# Mutating a nanobody against a Eubacteriales transcriptional regulator

The target is a predicted transcriptional regulator from Eubacteriales, and the sequence used here may represent just one domain of it.

Target sequence: MAISYKKLWKMLIDKDLSKTELTRIAGLSTNAMAKLGRNEDVRVTTLEKLCTTLDCKLDDIVEFIPDQQQSERGD

The binder is a nanobody, a single antibody domain whose framework carries the loops CDR1, CDR2 and CDR3.

Starting nanobody: EVQLVESGGGLVQAGGSLGLSCSASGLTSNFLYLGWYRQAPGKQREFVARIFSVGITMYADTVKGRFTISRDNAKNTVYLQMNSLKPEDTAVYYCSSRYLSGARYWGQGTLVTVSS

A model of the two together, with the target as the first chain:
Amino acid sequence: MAISYKKLWKMLIDKDLSKTELTRIAGLSTNAMAKLGRNEDVRVTTLEKLCTTLDCKLDDIVEFIPDQQQSERGD
Amino acid sequence: EVQLVESGGGLVQAGGSLGLSCSASGLTSNFLYLGWYRQAPGKQREFVARIFSVGITMYADTVKGRFTISRDNAKNTVYLQMNSLKPEDTAVYYCSSRYLSGARYWGQGTLVTVSS
Repeated sequence: MAISYKKLWKMLIDKDLSKTELTRIAGLSTNAMAKLGRNEDVRVTTLEKLCTTLDCKLDDIVEFIPDQQQSERGD
Repeated sequence: EVQLVESGGGLVQAGGSLGLSCSASGLTSNFLYLGWYRQAPGKQREFVARIFSVGITMYADTVKGRFTISRDNAKNTVYLQMNSLKPEDTAVYYCSSRYLSGARYWGQGTLVTVSS
């Protein structure tokens, strides 16, 4: 199971927010932000902070990609 | 509807100080940030400072240490204190708001002229 935060980055562009600004307003650590940038696992509390700050749902920022389907999609 | 009105612009000597204010009527609690932008003649409008609804402030590198943004929540007013002014700070200063929805509003601007 692969994780993608692509939707999050698109949302930041739409809202004219930098990653630095998001880190500060959501109260994230730099390590948590780095993991998001690398599409790695983060704590559920990190996801909660993001959704609260951005007034959105988890589905708006996180996507799960089944491992068997990744090579077939070419993304 | 959101209306932003700037005041406090004027002529000031280099090294001097000037305070700007922006009255925000119709501002709802779901705003993302309020801020100041500026546009010198013949230049693109540039970011100066913003204050997020949660109280975090951000500044352009060119104004850090000289400018301070603050907000009076009770009056829906945002302020920009400008110290150690330079001729390069001469511009029309615009107040702006951004909402979580993506909506953005602009004031009409106030002219700041810094003479050498």

The site on the target spans the helical residues Lys15, Glu21, Arg24, Ile25, Thr53 and Leu54 and the loop residues Asp16, Leu17 and Asp55. Numbering runs sequentially along each chain, with no antibody scheme applied.

All structures and binding changes here are computed predictions, unconfirmed by measurement. Each variant is made from, and compared with, the best design so far, called the parent.

## L100Y

Leu100 in the binder's CDR3 becomes a larger, aromatic tyrosine. The starting nanobody has no reliable placement on the target, so the leucine has no assignable contacts. Predicted binding is essentially unchanged, and the parent stays. The variant's placement is also uncertain.

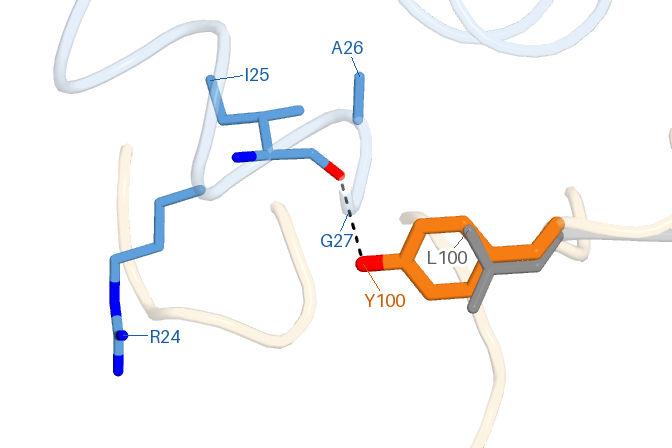
L100Y near target Arg24, Ile25, Ala26 and Gly27, with the old binder laid onto the new pose, the old side chain gray, the new one orange and target residues blue. Only one of the repeated predictions is pictured each time, with dashes for its possible hydrogen bonds; the discussion ignores those that don't recur across predictions.

## L32F

In CDR1, phenylalanine replaces Leu32, whose partners are likewise unknown. This variant ranks worse and is set aside. It still lacks a trustworthy pose, so contacts cannot explain the loss.

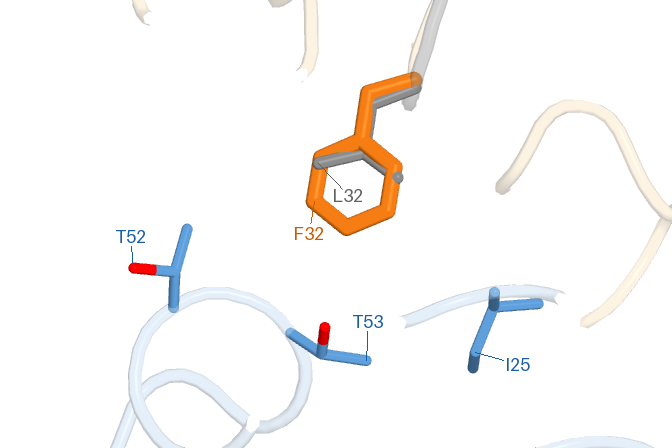
L32F with target Ile25, Thr52 and Thr53, the old binder overlaid on the new pose.

## I56L

Changing CDR2's Ile56, also without defined contacts, to leucine moves a branch of the side chain while keeping its size. The result ranks lower. No dependable binding geometry emerges to suggest why.

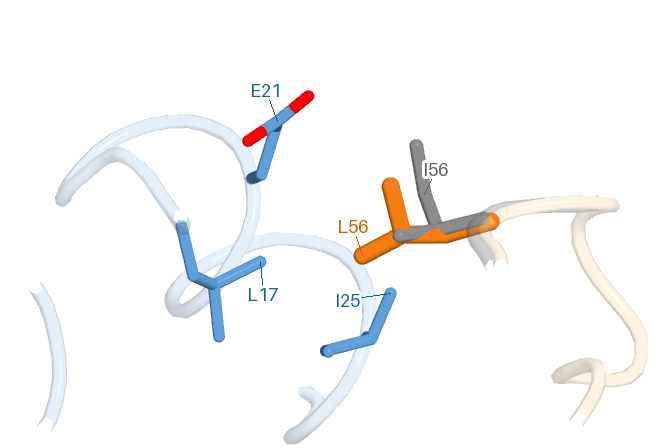
I56L with target Leu17, Glu21 and Ile25, the old binder overlaid on the new pose.

## F52I

Phe52, another CDR2 residue with no established partner, trades its ring for isoleucine's branched chain. Predicted binding is reduced, and the starting design remains the parent. The complex is again too uncertain to interpret.

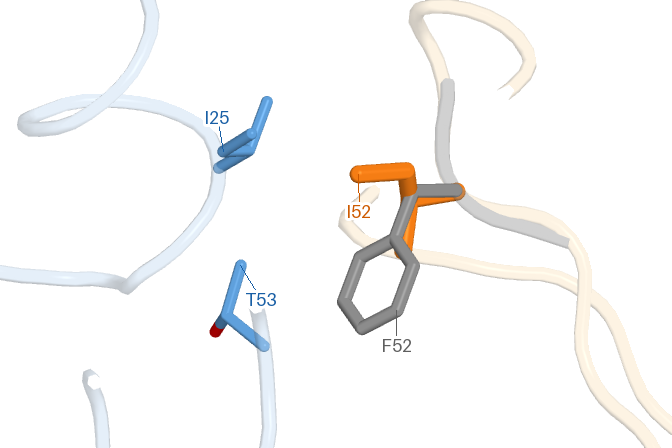
F52I with target Ile25 and Thr53, the old binder overlaid on the new pose.

## L32F and R98L

This variant pairs L32F with a change from arginine to leucine at CDR3 position 98. Neither original residue has a settled place on the target. The pair ranks far higher and becomes the parent.

A well-defined pose now appears. The binder's Phe32 lies against target Lys15, Leu17, Ile25 and Leu54, while its Leu98 rests on that same lysine. Plausibly, removing arginine relieves repulsion between positive charges and lets the ring settle onto a hydrophobic patch. L32F alone was a predicted loss, so R98L matters here, but whether it would suffice alone is untested.

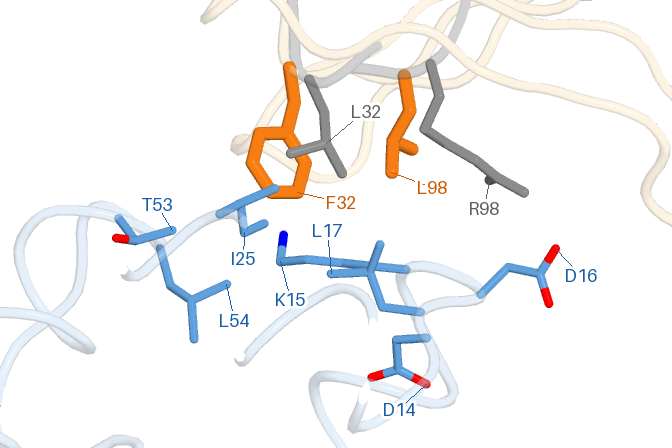
L32F and R98L among target Asp14, Lys15, Asp16, Leu17, Ile25, Thr53 and Leu54.

## R50L and Y99H

CDR2's Arg50 becomes leucine, and CDR3's Tyr99 becomes histidine. The arginine forms salt bridges with target Asp16 and Glu21 and hydrogen-bonds to the Asp16 backbone, whereas the tyrosine only grazes target Lys15.

The predicted loss is large, and the pose is no longer reliable. Leucine cannot replace arginine's polar interactions, making it the likelier cause, though the mutations are not tested separately.

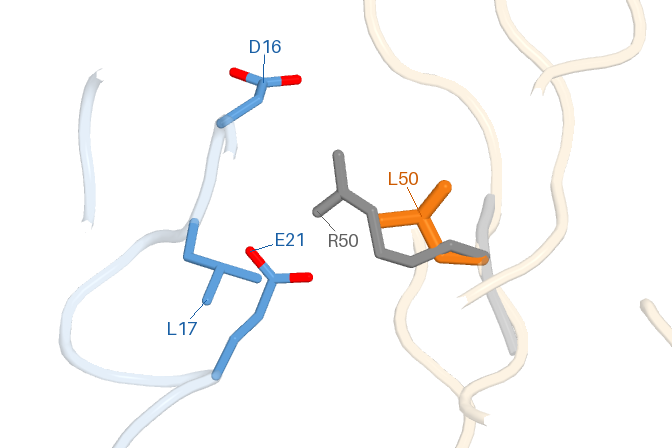
R50L with target Asp16, Leu17 and Glu21, the variant overlaid on the parent's pose.

## Y33K

Lysine replaces CDR1's Tyr33, which hydrogen-bonds to the backbone of target Lys15 and leans on target Leu17. The variant ranks far worse and cannot be placed with confidence. Lysine can donate hydrogen bonds, but its flexible, charged chain is probably a poor substitute for a hydroxyl held on a rigid ring.

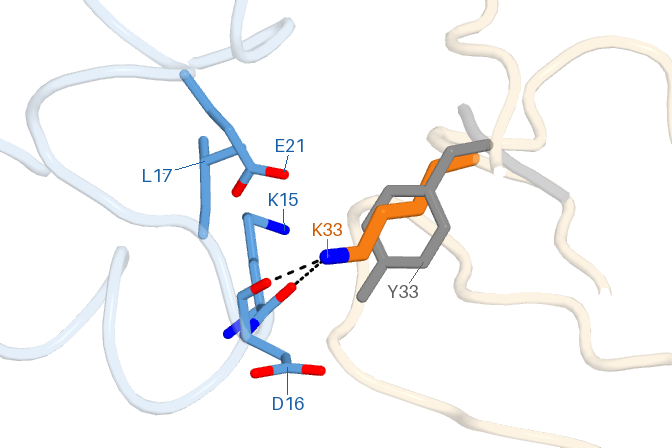
Y33K beside target Lys15, Asp16, Leu17 and Glu21.

## R50G and M58Y

In CDR2, Arg50 becomes glycine and Met58 becomes tyrosine. In the parent, the arginine pairs with target Asp16 and Glu21, and the methionine lies along target Glu21 and Arg24.

Predicted binding is greatly reduced, with no clear pose remaining. Both variants that remove the binder's Arg50 fare badly, which points to its salt bridges, although the bulkier tyrosine could also contribute.

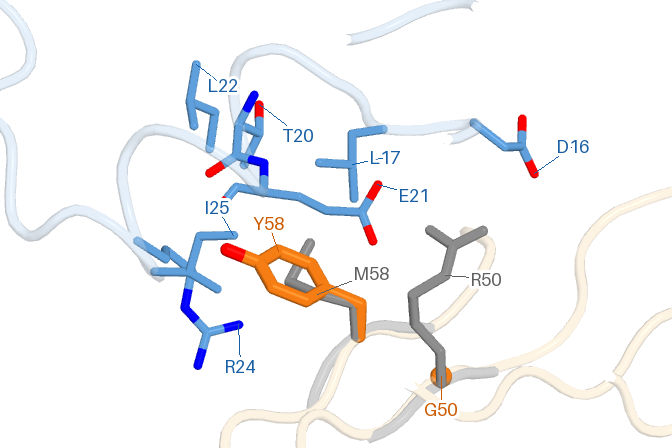
R50G and M58Y, overlaid on the parent's pose, near target residues including Asp16, Leu17, Glu21, Arg24 and Ile25.

## V54M

Val54 in CDR2, which makes no consistent contact with the target, is lengthened to methionine. Predicted binding is improved, and the mutation is carried forward. The binder's Met54 reaches target Ile25, so the longer side chain probably extends the hydrophobic interface across a gap that valine cannot span.

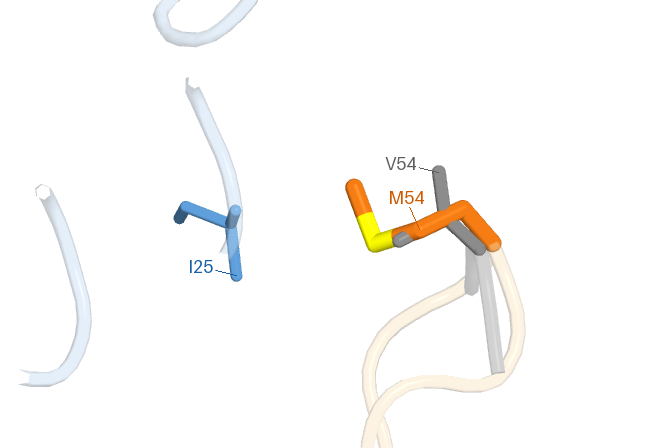
V54M beside target Ile25.

## Y33F

This mutation removes only the hydroxyl from the binder's Tyr33, the residue that bonds to the target's Lys15 backbone and touches its Leu17. The variant ranks far lower.

The phenylalanine merely brushes target Lys15. Elsewhere, binder Arg104 gains a salt bridge to target Asp16, while framework Tyr37 stops packing against that aspartate. The hydroxyl appears to hold the ring in place, and the new salt bridge evidently does not compensate.

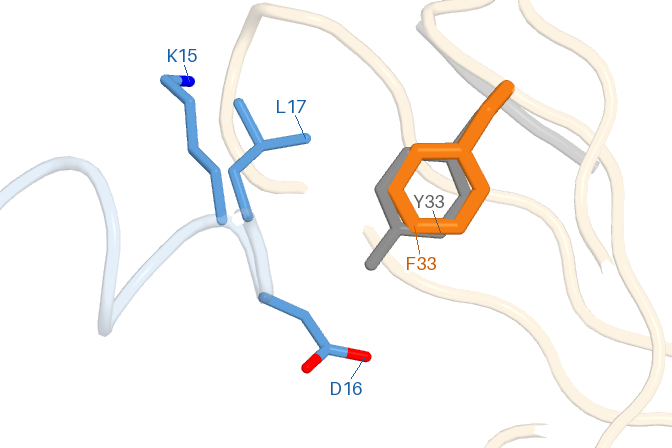
Y33F beside target Lys15, Asp16 and Leu17.

## Y33D and T57S

Aspartate now replaces binder Tyr33, the partner of target Lys15 and Leu17, while serine replaces CDR2's Thr57, whose backbone hydrogen-bonds to target Arg24. Together they bring a large predicted loss and an uncertain pose.

Serine could in principle keep a backbone bond. Suspicion therefore falls on the aspartate, which removes the ring and puts negative charge near target Asp16, but this pair cannot settle the question.

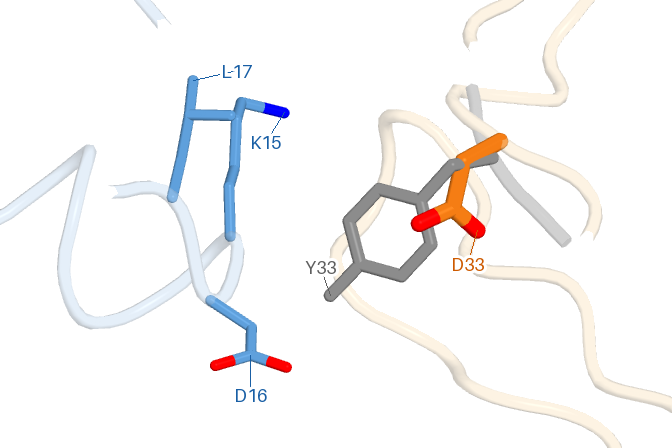
Y33D beside target Lys15, Asp16 and Leu17.

## L100Y in the current parent

The binder's Leu100 now has a backbone hydrogen bond to target Lys15 and sits against target Leu54 and Asp55. It is again changed to tyrosine. This time the variant ranks better and becomes the parent.

Tyr100 keeps the same partners, so the contacts alone do not explain the gain, though a broad ring may cover them more fully. The same mutation made little difference at the start, suggesting that it helps only once the loop is positioned.

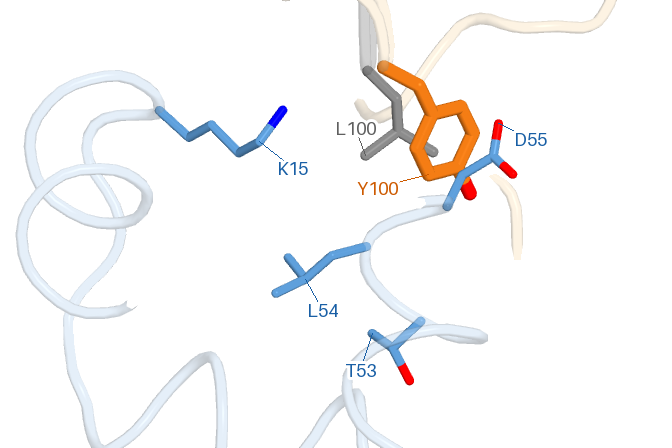
L100Y beside target Lys15, Thr53, Leu54 and Asp55.

## M58K

Lysine takes the place of binder Met58, which rests on target Glu21 and Arg24. Predicted binding falls sharply. The lysine still touches the glutamate, but forms no salt bridge and loses the arginine. Repulsion from target Arg24 is a likely reason, since neutral methionine can lie alongside either charge.

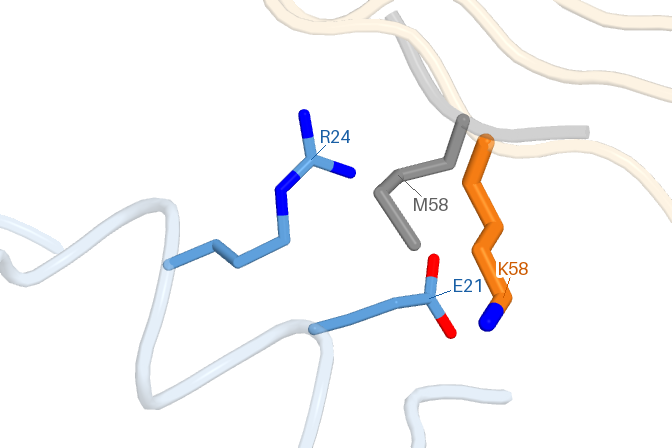
M58K beside target Glu21 and Arg24.

## Y100R

Arginine replaces binder Tyr100, whose side chain covers target Leu54 and Asp55. The variant ranks far worse.

It keeps the backbone bond to target Lys15 and the contact with Asp55, and adds a hydrogen bond to the target's Thr53 backbone. However, it loses target Leu54, which both leucine and tyrosine reach. That hydrophobic contact seems worth more than the added polar one.

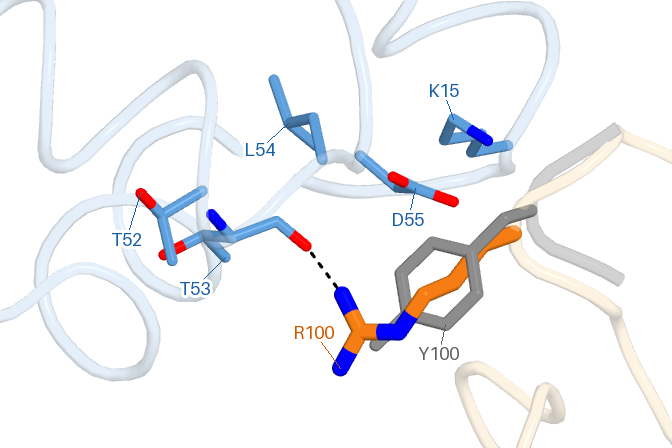
Y100R beside target Lys15, Thr52, Thr53, Leu54 and Asp55.

## R104Q

CDR3's Arg104, in only glancing contact with target Lys15 and Asp16, becomes neutral glutamine. The result is a predicted loss. Glutamine has no persistent partner on the target. Such faint contacts explain little, although longer-range attraction between the arginine and target Asp16 may play a part.

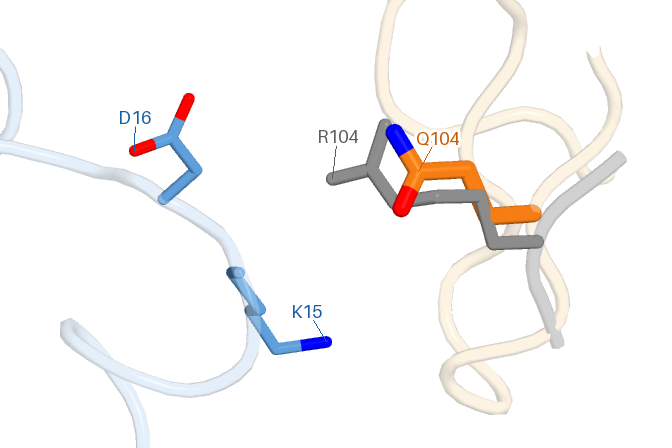
R104Q beside target Lys15 and Asp16.

## I56A

The binder's Ile56, now nestled against target Arg24 and Ile25, is shortened to alanine. This ranks lower than the parent. Alanine only skims target Ile25, presumably because a methyl group is too small to fill the space.

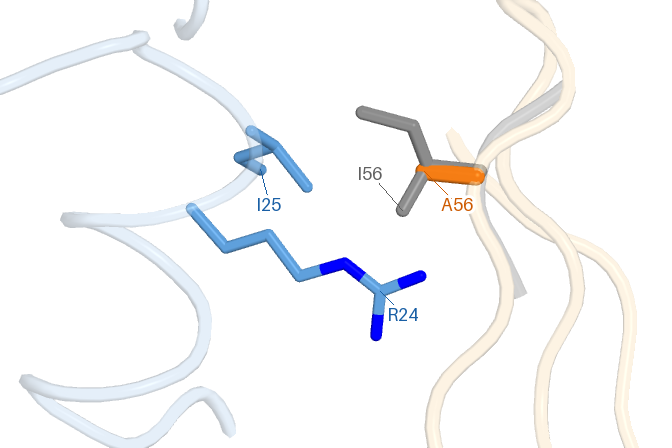
I56A beside target Arg24 and Ile25.

## I56Y

The same isoleucine, against target Arg24 and Ile25, is next enlarged to tyrosine. Predicted binding is reduced. The ring touches target Ile25 but not Arg24, and binder Met54 loses its own contact with that target isoleucine. The extra bulk may crowd out a useful neighbor.

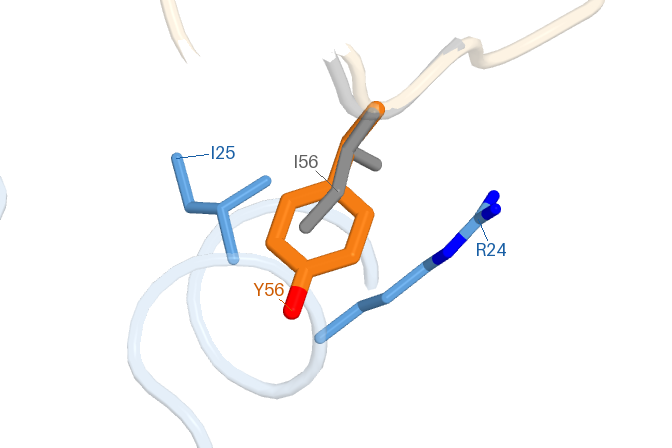
I56Y beside target Arg24 and Ile25.

## Y33F in the current parent

With Tyr100 present in the binder, its Tyr33 is again changed to phenylalanine. Beforehand, Tyr33 still bonds to the target's Lys15 backbone and contacts its Leu17. The variant ranks far worse.

As before, the ring scarcely reaches target Lys15, and binder Arg104 picks up a salt bridge to target Asp16. The repeat strengthens the inference that the hydroxyl anchors this region.

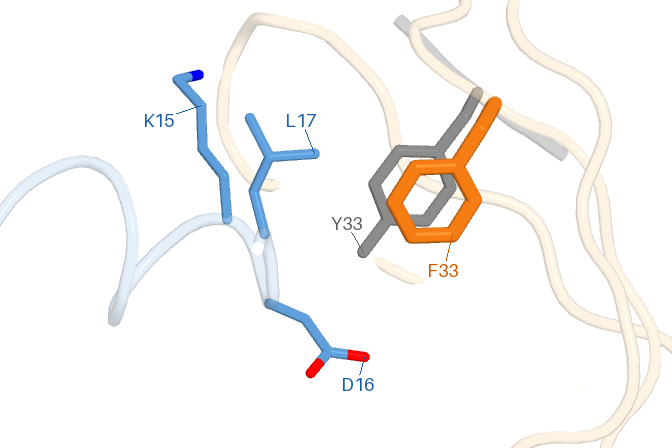
Y33F with target Lys15, Asp16 and Leu17.

## F32I and F52Q

The binder's Phe32 becomes isoleucine and its Phe52 becomes glutamine. Both rings contact target Leu17 and Ile25, and Phe32 also meets target Lys15 and Leu54.

A large predicted loss follows, leaving the parent in place. The variant has no dependable pose, probably because a smaller side chain and a polar one cannot cover the hydrophobic patch. Their individual effects are unresolved.

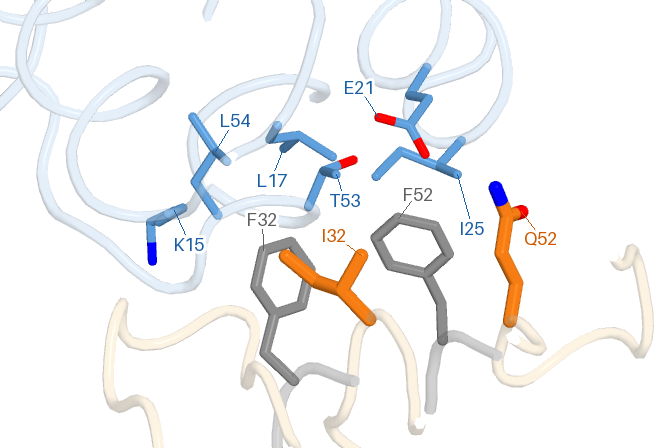
F32I and F52Q among target Lys15, Leu17, Glu21, Ile25, Thr53 and Leu54.

## The final design: L32F, V54M, R98L and L100Y

The best design carries these four mutations, ranks far higher than the start and has a confidently predicted interface.

Final sequence: EVQLVESGGGLVQAGGSLGLSCSASGLTSNFFYLGWYRQAPGKQREFVARIFSMGITMYADTVKGRFTISRDNAKNTVYLQMNSLKPEDTAVYYCSSLYYSGARYWGQGTLVTVSS

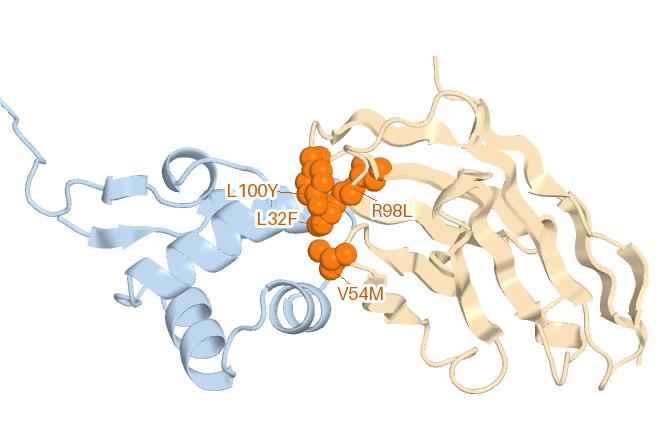
The final complex, with the target pale blue, the binder pale orange and side chains that differ from the start as orange spheres.

## What this target wants from a binder

The predictions favor hydrophobic cover over the target's Leu17, Ile25 and Leu54. The binder supplies it with aromatic Phe32, Phe52 and Tyr100, a long Met54 and a medium-sized Ile56. Its uncharged Leu98 suits the surface of target Lys15, just as its Met58 suits target Glu21 and Arg24.

Around that patch, the models favor precisely placed polar groups. The binder's Tyr33 hydroxyl bonds to the target's Lys15 backbone, binder Arg50 pairs with target Asp16 and Glu21, and framework Tyr37 also bonds to that aspartate. Backbone hydrogen bonds from binder positions 57 and 100 add support, and arginine is preferred over glutamine at 104.

The predictions argue against replacing the binder's Tyr33, introducing positive charge at 58 or 100, or making position 56 much smaller or larger. With less certainty, because those mutations came in pairs, they also disfavor removing Arg50, keeping arginine at 98, or giving up the rings at 32 and 52.